The target is phytochrome-like protein cph2 from an uncultured Aminipila species, and the sequence used here may be a single domain of it. The binding site is a largely helical surface with adjoining loops, and the binder is a 70-residue miniprotein.

Target sequence: MYCDPLTNTYNRRFYNEMFFKELDKGQRLADFCVIMMLDIDYFKQINDTYGHVAGDDCLVGIASSISKSIVQHKGMVIRFGGEEFLITFYIKKFEEAEEIVEKILEEIRQLDLIGSECKITSSLGACIVPCKEVKTNRIQDFIKDADENLYKAKNSGRNQYCITKYEEPSCKKNSDLI

Starting binder: SLAAFLALMEALAKKYEKEKKNGDDSFLKNNKDLRQIIEAYIEIRKIEDPEDRDDLFARLYNIARFLANQ

Here is the predicted structure of the unmutated complex.
């Protein structure tokens, strides 16, 4: 019901019905929450060139690489779109985010699913937020920031990441309700 | 079973830690998925809150089962 059977990740229904509750349950005030969007580089071309079975193998491999890397961090992996994943996890030290993100991208680069002639890569955008700042009415803003960072990574040549740290805005919105 | 999985992981973690000390990686050279599962197990084991730890062990087991069926 809440699981994408191809990738063994959460689906869009989980995002709509359970995600914010589960995110709140996992938080600790002294920690940081990493909110990430990941997209498979040139996924349409993989499907067009190698067929949909190959595309499905890529989705499985990428989802598994993510899941293995973040399970110890109370991670959640959501298949947000056909080739897009929303990922959240918690870290105690700010420095851990870049290490984990680089490991994920390197694991994906090392996938050998279509043979040595096709290299599979992904682009990733992340926002690092102190858990004390992660409120239900702010989560969509942080996802938007991660998505904007994903866009930057793609436009800068793909196969890379862009990470930003949440900074309190100089003109904070008064909207608290979601 | 989850209990059998965790017993296996503890045995493999001990072997992995010993090999790392000796610089020997021949056992895990050809199984990157297994190495990552063992590494995650080692980190989850360090978690002090037993409810968090038990939940993450169950999630690790689910990932391991999925990978075994691929």

Every structure and outcome here reflects a computational view of the interface, and none comes from a laboratory measurement.

At the start, the binder's second helix sets Asp33, Gln36 and Ile37 against target Lys68, and Glu43 and Ile44 against target Gln72. Its third helix stretches from target Arg28 and Lys74 to a patch around target Val60. Each step edits the current lead, meaning the best design so far.

## Step 1: positions 36 and 52

Is p.Gln36Trp/p.Asp52Glu likely to strengthen binding? No, it is predicted to weaken it greatly.

Binder Gln36 hydrogen-bonds to target Lys68, while binder Asp52 forms salt bridges with target Arg28 and Lys74. Tryptophan may be too bulky for its polar surroundings, and glutamate may carry the charge too far out. The variant cannot be placed reliably on the target, so both ideas are guesses. The starting design stays.

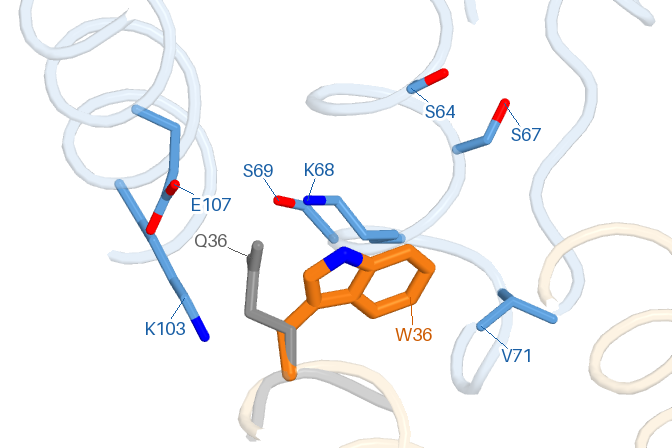
Binder edit p.Gln36Trp is overlaid on the earlier pose, with the old side chain gray, the new one orange and target residues, including Lys68 and Lys103, blue. The close-ups each come from a single predicted structure, whose polar contacts are dashed; the text follows the consensus of the predictions, so the two can differ.

## Step 2: positions 36 and 67

With p.Gln36Glu/p.Leu67Ile, would the complex be more or less stable? More stable, by prediction, and this becomes the current lead.

Binder Glu36 forms salt bridges with target Lys68 and Lys103 and a hydrogen bond to Ser69. Attraction to the lysines plausibly outweighs repulsion from nearby target Glu107. In the third helix, Ile67 keeps leucine's packing against target Lys68 and adds Ser64. Either edit could account for the gain.

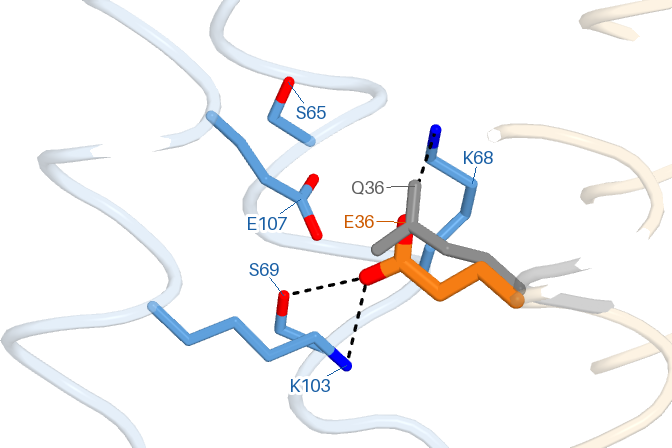
Binder edit p.Gln36Glu is shown with target Lys68, Ser69, Lys103 and Glu107.

## Step 3: positions 47 and 67

Does p.Ile47Leu/p.Ile67Asn make a better or a worse binder? A much worse one is predicted, so neither edit is kept.

Binder Asn67 hydrogen-bonds to target Ser64 but gives up isoleucine's packing against Ser64 and Lys68, probably a poor trade. In the binder's loop, position 47 also loses its faint contact with target Gln72.

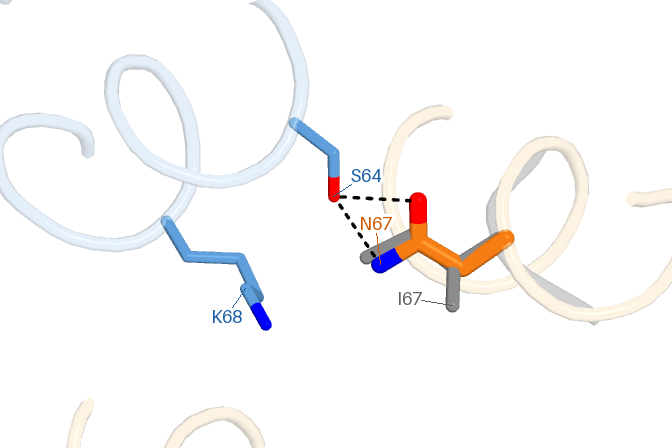
Binder edit p.Ile67Asn appears beside target Ser64 and Lys68.

## Step 4: positions 52 and 56

Is the binder improved by p.Asp52Ala/p.Leu56Phe? It appears not: modelled binding worsens sharply, and the current lead stands.

Both positions lie in the third helix. Alanine cannot make aspartate's salt bridges to target Arg28 and Lys74, and phenylalanine may crowd the spot where leucine meets target Gln72 and Lys74. No dependable bound structure emerges to check either idea.

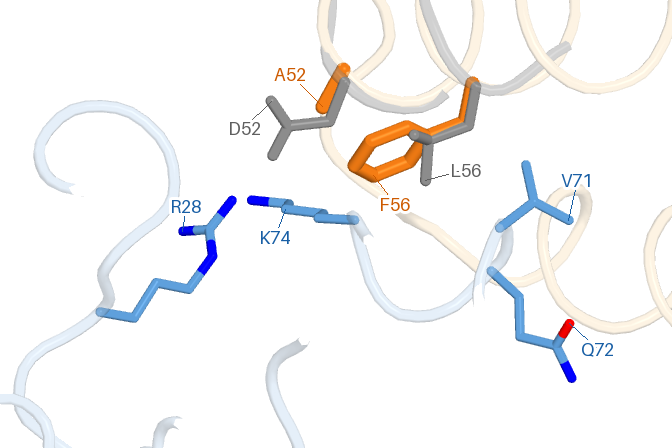
Binder edits p.Asp52Ala/p.Leu56Phe are laid onto the earlier pose near target Arg28, Gln72 and Lys74.

## Step 5: positions 40 and 59

Is p.Ala40Thr/p.Arg59Leu likely to tighten binding? No, the prediction is far weaker binding, and the pair is dropped.

Binder Arg59 hydrogen-bonds to the backbone of target Gly75, which a leucine side chain cannot do. Ala40, in the second helix, only grazes target Val71 and Gln72, yet may lack room for a branched replacement. Where the variant would sit is uncertain.

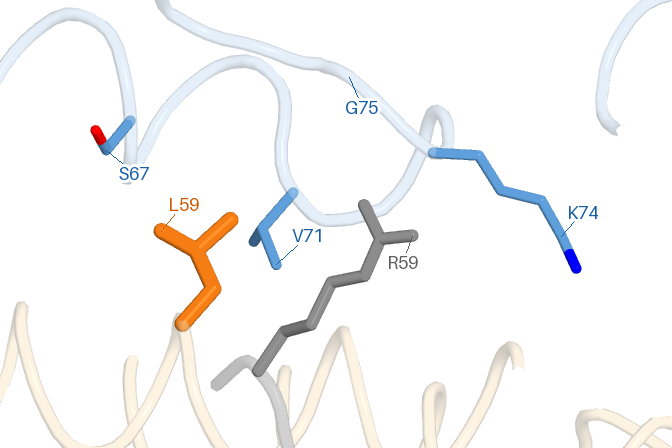
Binder edit p.Arg59Leu is drawn with target Val71, Lys74 and Gly75.

## Step 6: positions 32 and 63

If p.Lys32Arg/p.Ile63Ala went in, would the complex gain or lose stability? It is expected to lose a great deal, so the current lead holds.

Binder Ile63 rests against target Ser67 and Val71, and shrinking it to alanine probably leaves a gap. Binder Lys32 only brushes target Gln110, and arginine keeps its charge. That makes position 63 the likelier cause, though the variant yields no trustworthy arrangement to inspect.

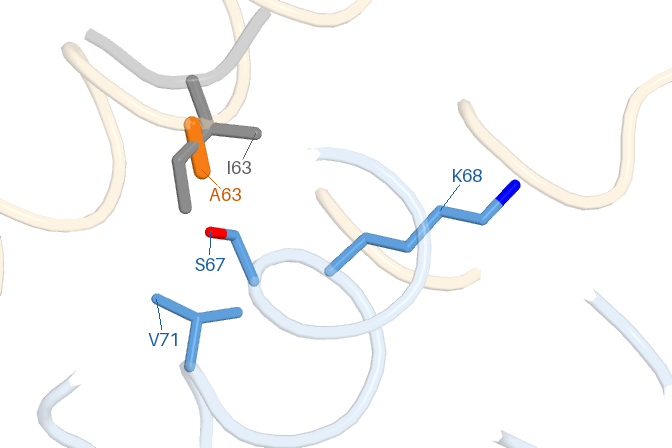
Binder edit p.Ile63Ala is shown with target Ser67, Lys68 and Val71.

## Step 7: positions 47 and 56

Would p.Ile47Leu/p.Leu56Asp leave us with a better or a worse binder? A far worse one, as modelled, and it is set aside.

The variant finds no convincing position on the target. Aspartate might seem a natural partner for target Lys74, but binder Leu56 packs against that residue and Gln72, whose long side chains offer nonpolar surface too. Losing that packing may matter, although the loop edit could also contribute.

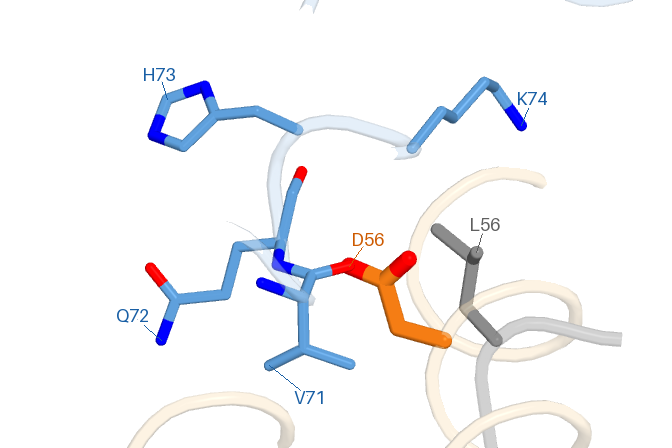
Binder edit p.Leu56Asp appears with target Gln72, His73 and Lys74.

## Step 8: positions 47 and 56 again

Does p.Ile47Thr/p.Leu56Gln improve the binder? Apparently not: computed binding falls steeply, and nothing carries forward.

Both edits put polar groups where hydrophobic ones lay near target Gln72, and the bound geometry is again unresolved. Aromatic, acidic and neutral polar replacements for binder Leu56 have all fared badly. This suggests that leucine's shape and nonpolar character both count, though each came with another edit.

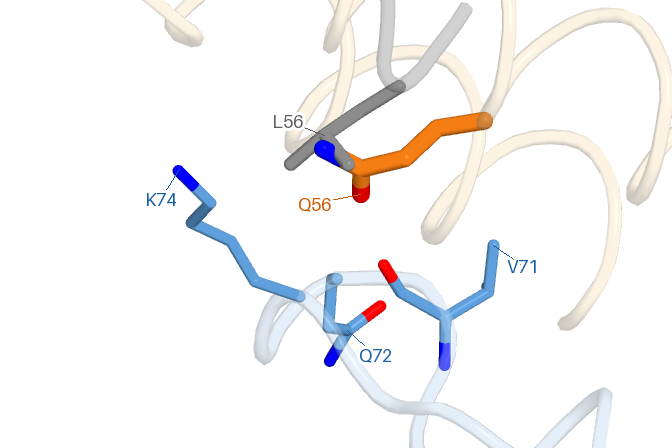
Binder edit p.Leu56Gln is drawn beside target Val71, Gln72 and Lys74.

## Step 9: positions 33 and 67

Is p.Asp33Ala/p.Ile67Leu likely to strengthen binding? No, a large loss is predicted, so Asp33 and Ile67 stay.

Alanine removes a salt bridge to target Lys68, and the return to leucine gives up packing against target Ser64. Binder Ile37 regains its packing against Lys68, apparently without making up the difference.

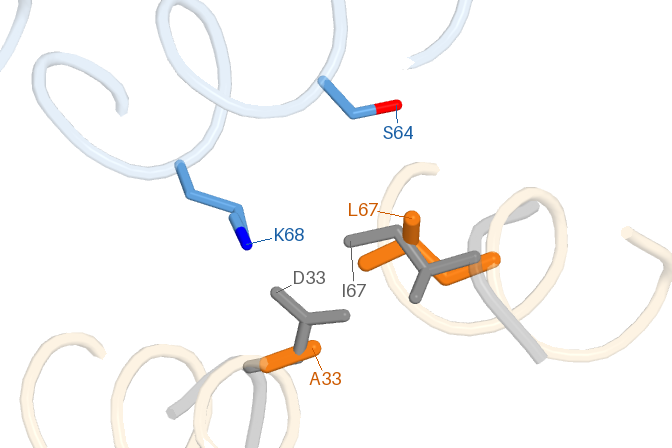
Binder edits p.Asp33Ala/p.Ile67Leu are shown with target Ser64 and Lys68.

## Step 10: positions 52 and 66

Would p.Asp52Thr/p.Phe66Tyr make the complex more or less stable? Less stable, in the prediction, leaving the current lead unchanged.

Binder Tyr66 keeps phenylalanine's contacts with target Thr7, Asn8 and Val60 and adds a hydrogen bond to the Leu6 backbone. Binder Thr52, however, swaps the salt bridges with target Arg28 and Lys74 for packing against Leu29. The lost charge is a plausible cause, and tyrosine's own effect is unknown.

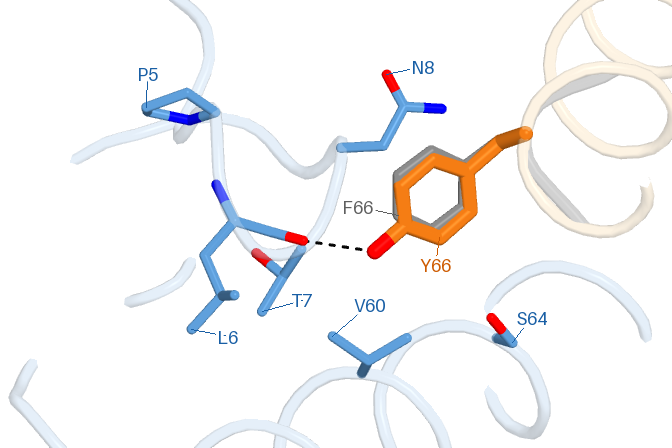
Binder edit p.Phe66Tyr appears among target Leu6, Thr7, Asn8 and Val60.

## Step 11: positions 36 and 40

Does p.Glu36His/p.Ala40Tyr give a better or a worse binder? A much worse one is expected, and both edits are discarded.

Histidine lacks the negative charge that pairs binder Glu36 with target Lys68 and Lys103. Tyrosine adds a large ring near target Val71 and Gln72, where space may be tight. Without a credible model of this complex, both explanations are tentative.

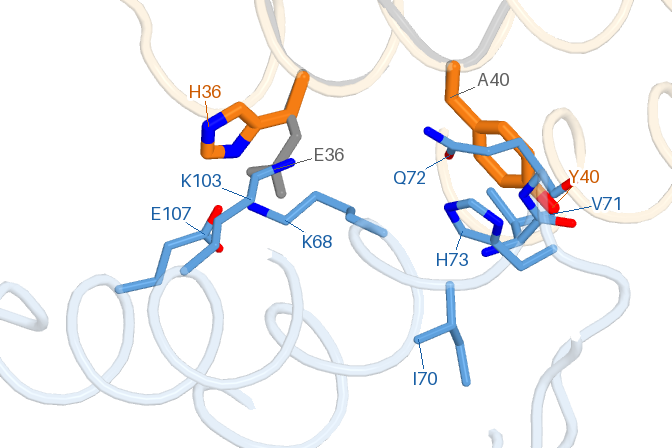
Binder edits p.Glu36His/p.Ala40Tyr are superimposed on the earlier pose near target Lys68, Val71, Gln72 and Lys103.

## Step 12: positions 43 and 62

Is the design improved by p.Glu43Tyr/p.Asn62Ser? It seems not: predicted binding worsens, and the current lead remains.

Binder Tyr43 still lies against target Gln72 and now reaches His73, while binder position 62 skims target Asn8 before and after. These contacts do not explain the decline.

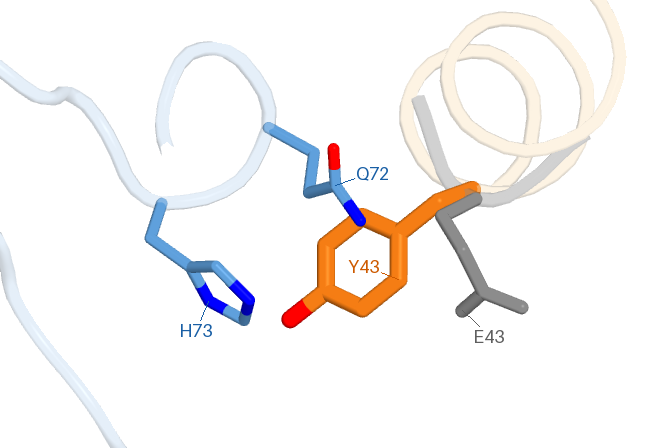
Binder edit p.Glu43Tyr is shown beside target Gln72 and His73.

## Step 13: positions 37 and 70

Should we expect stronger binding from p.Ile37Leu/p.Gln70Glu? No, it is computed to be weaker, so the edits are not adopted.

Binder position 37 stays in marginal contact with target Lys68, and the terminal residue still leans on target Val60. Elsewhere, binder Ile67 loses its packing against target Ser64. That shift, or the extra charge beside a nonpolar valine, may be responsible.

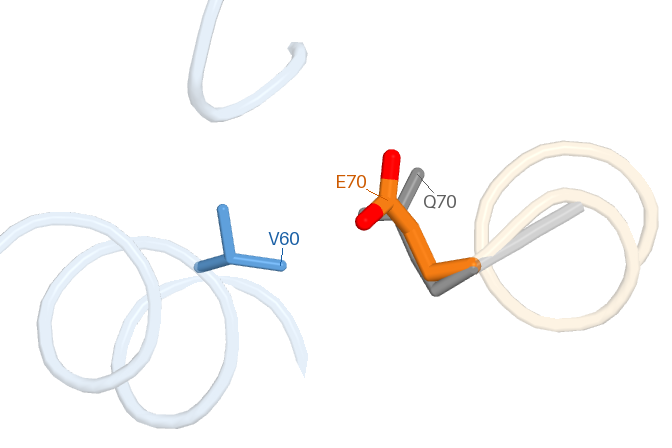
Binder edit p.Gln70Glu is drawn next to target Val60.

## Step 14: positions 62 and 66

With p.Asn62Ala/p.Phe66Met, is the complex more or less stable? Far less stable, as modelled, and the current lead is retained.

Binder Met66 keeps target Thr7 and Asn8 but loses Val60, while position 62 remains peripheral. Binder Ile63 gains packing against target Lys68, and binder Gln70 a hydrogen bond to target Ser64. Meanwhile, binder Asp52 and Leu56 lose packing against target Lys74 and Gln72, respectively. The aromatic ring may help seat the whole third helix.

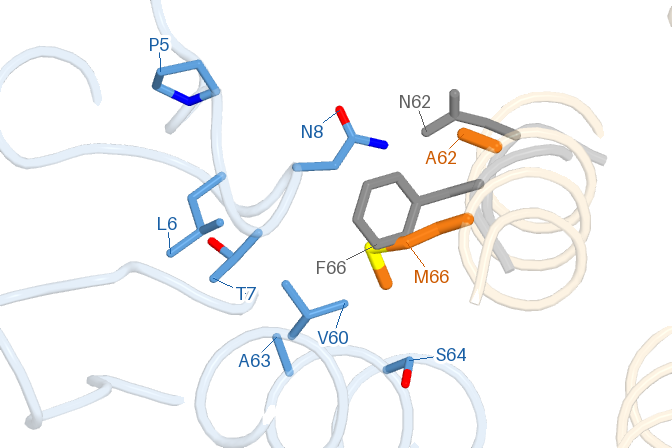
Binder edits p.Asn62Ala/p.Phe66Met appear with target Thr7, Asn8, Val60 and Ser64.

## Step 15: positions 22 and 47

Does p.Asn22Ala/p.Ile47Tyr make a better or a worse binder? A better one is predicted, and it becomes the current lead.

Where isoleucine hardly reached target Gln72, binder Tyr47 hydrogen-bonds to that residue's backbone and lies against target Lys74, although binder Leu56 loses its packing against Gln72. Position 22, in the first helix, has no consistent target contact in either form. Tyrosine looks the likelier contributor, but alanine could help by favoring the helix.

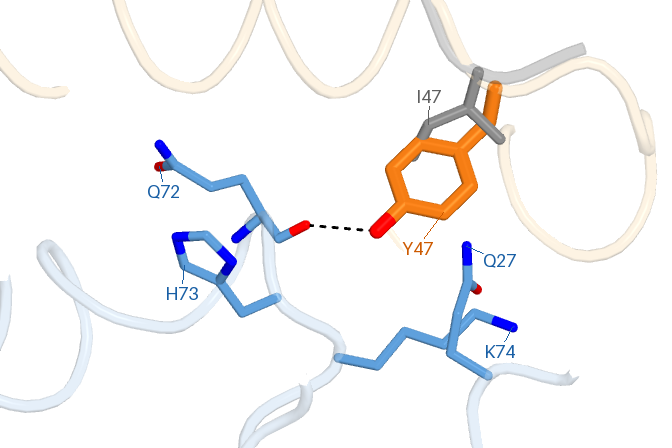
Binder edit p.Ile47Tyr is shown with target Gln72, His73 and Lys74.

## The resulting design

The best design overall carries p.Asn22Ala/p.Gln36Glu/p.Ile47Tyr/p.Leu67Ile. It is predicted to bind better than the start, with a confidently modelled interface.

Final binder: SLAAFLALMEALAKKYEKEKKAGDDSFLKNNKDLREIIEAYIEIRKYEDPEDRDDLFARLYNIARFIANQ

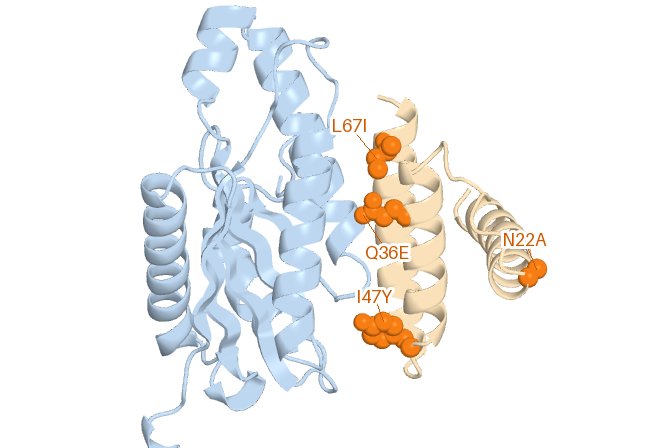
The final complex shows the target in pale blue and the binder in pale orange, with side chains changed from the start as orange spheres.

## What this target wants

Because the edits came in pairs, preferences at single positions are inferences. The predictions favor acidic binder residues facing the target's lysines: Asp33 and Glu36 at Lys68, Glu36 also at Lys103, and Asp52 at Lys74.

They also favor nonpolar packing along the binder's third helix. That means leucine at 56 against target Lys74, isoleucine at 63 against target Ser67 and Val71, an aromatic ring at 66 over target Thr7, Asn8 and Val60, and isoleucine at 67 against target Ser64 and Lys68. Long hydrogen-bond donors, binder Tyr47 and Arg59, suit the target's loop backbone at Gln72 and Gly75.

The predictions argue against removing those acids or Arg59, placing rings at binder positions 36 or 56, enlarging Ala40, shrinking Ile63, giving up the ring at 66, or making 56 or 67 polar. An added contact is not enough by itself, so check what each edit gives up in exchange.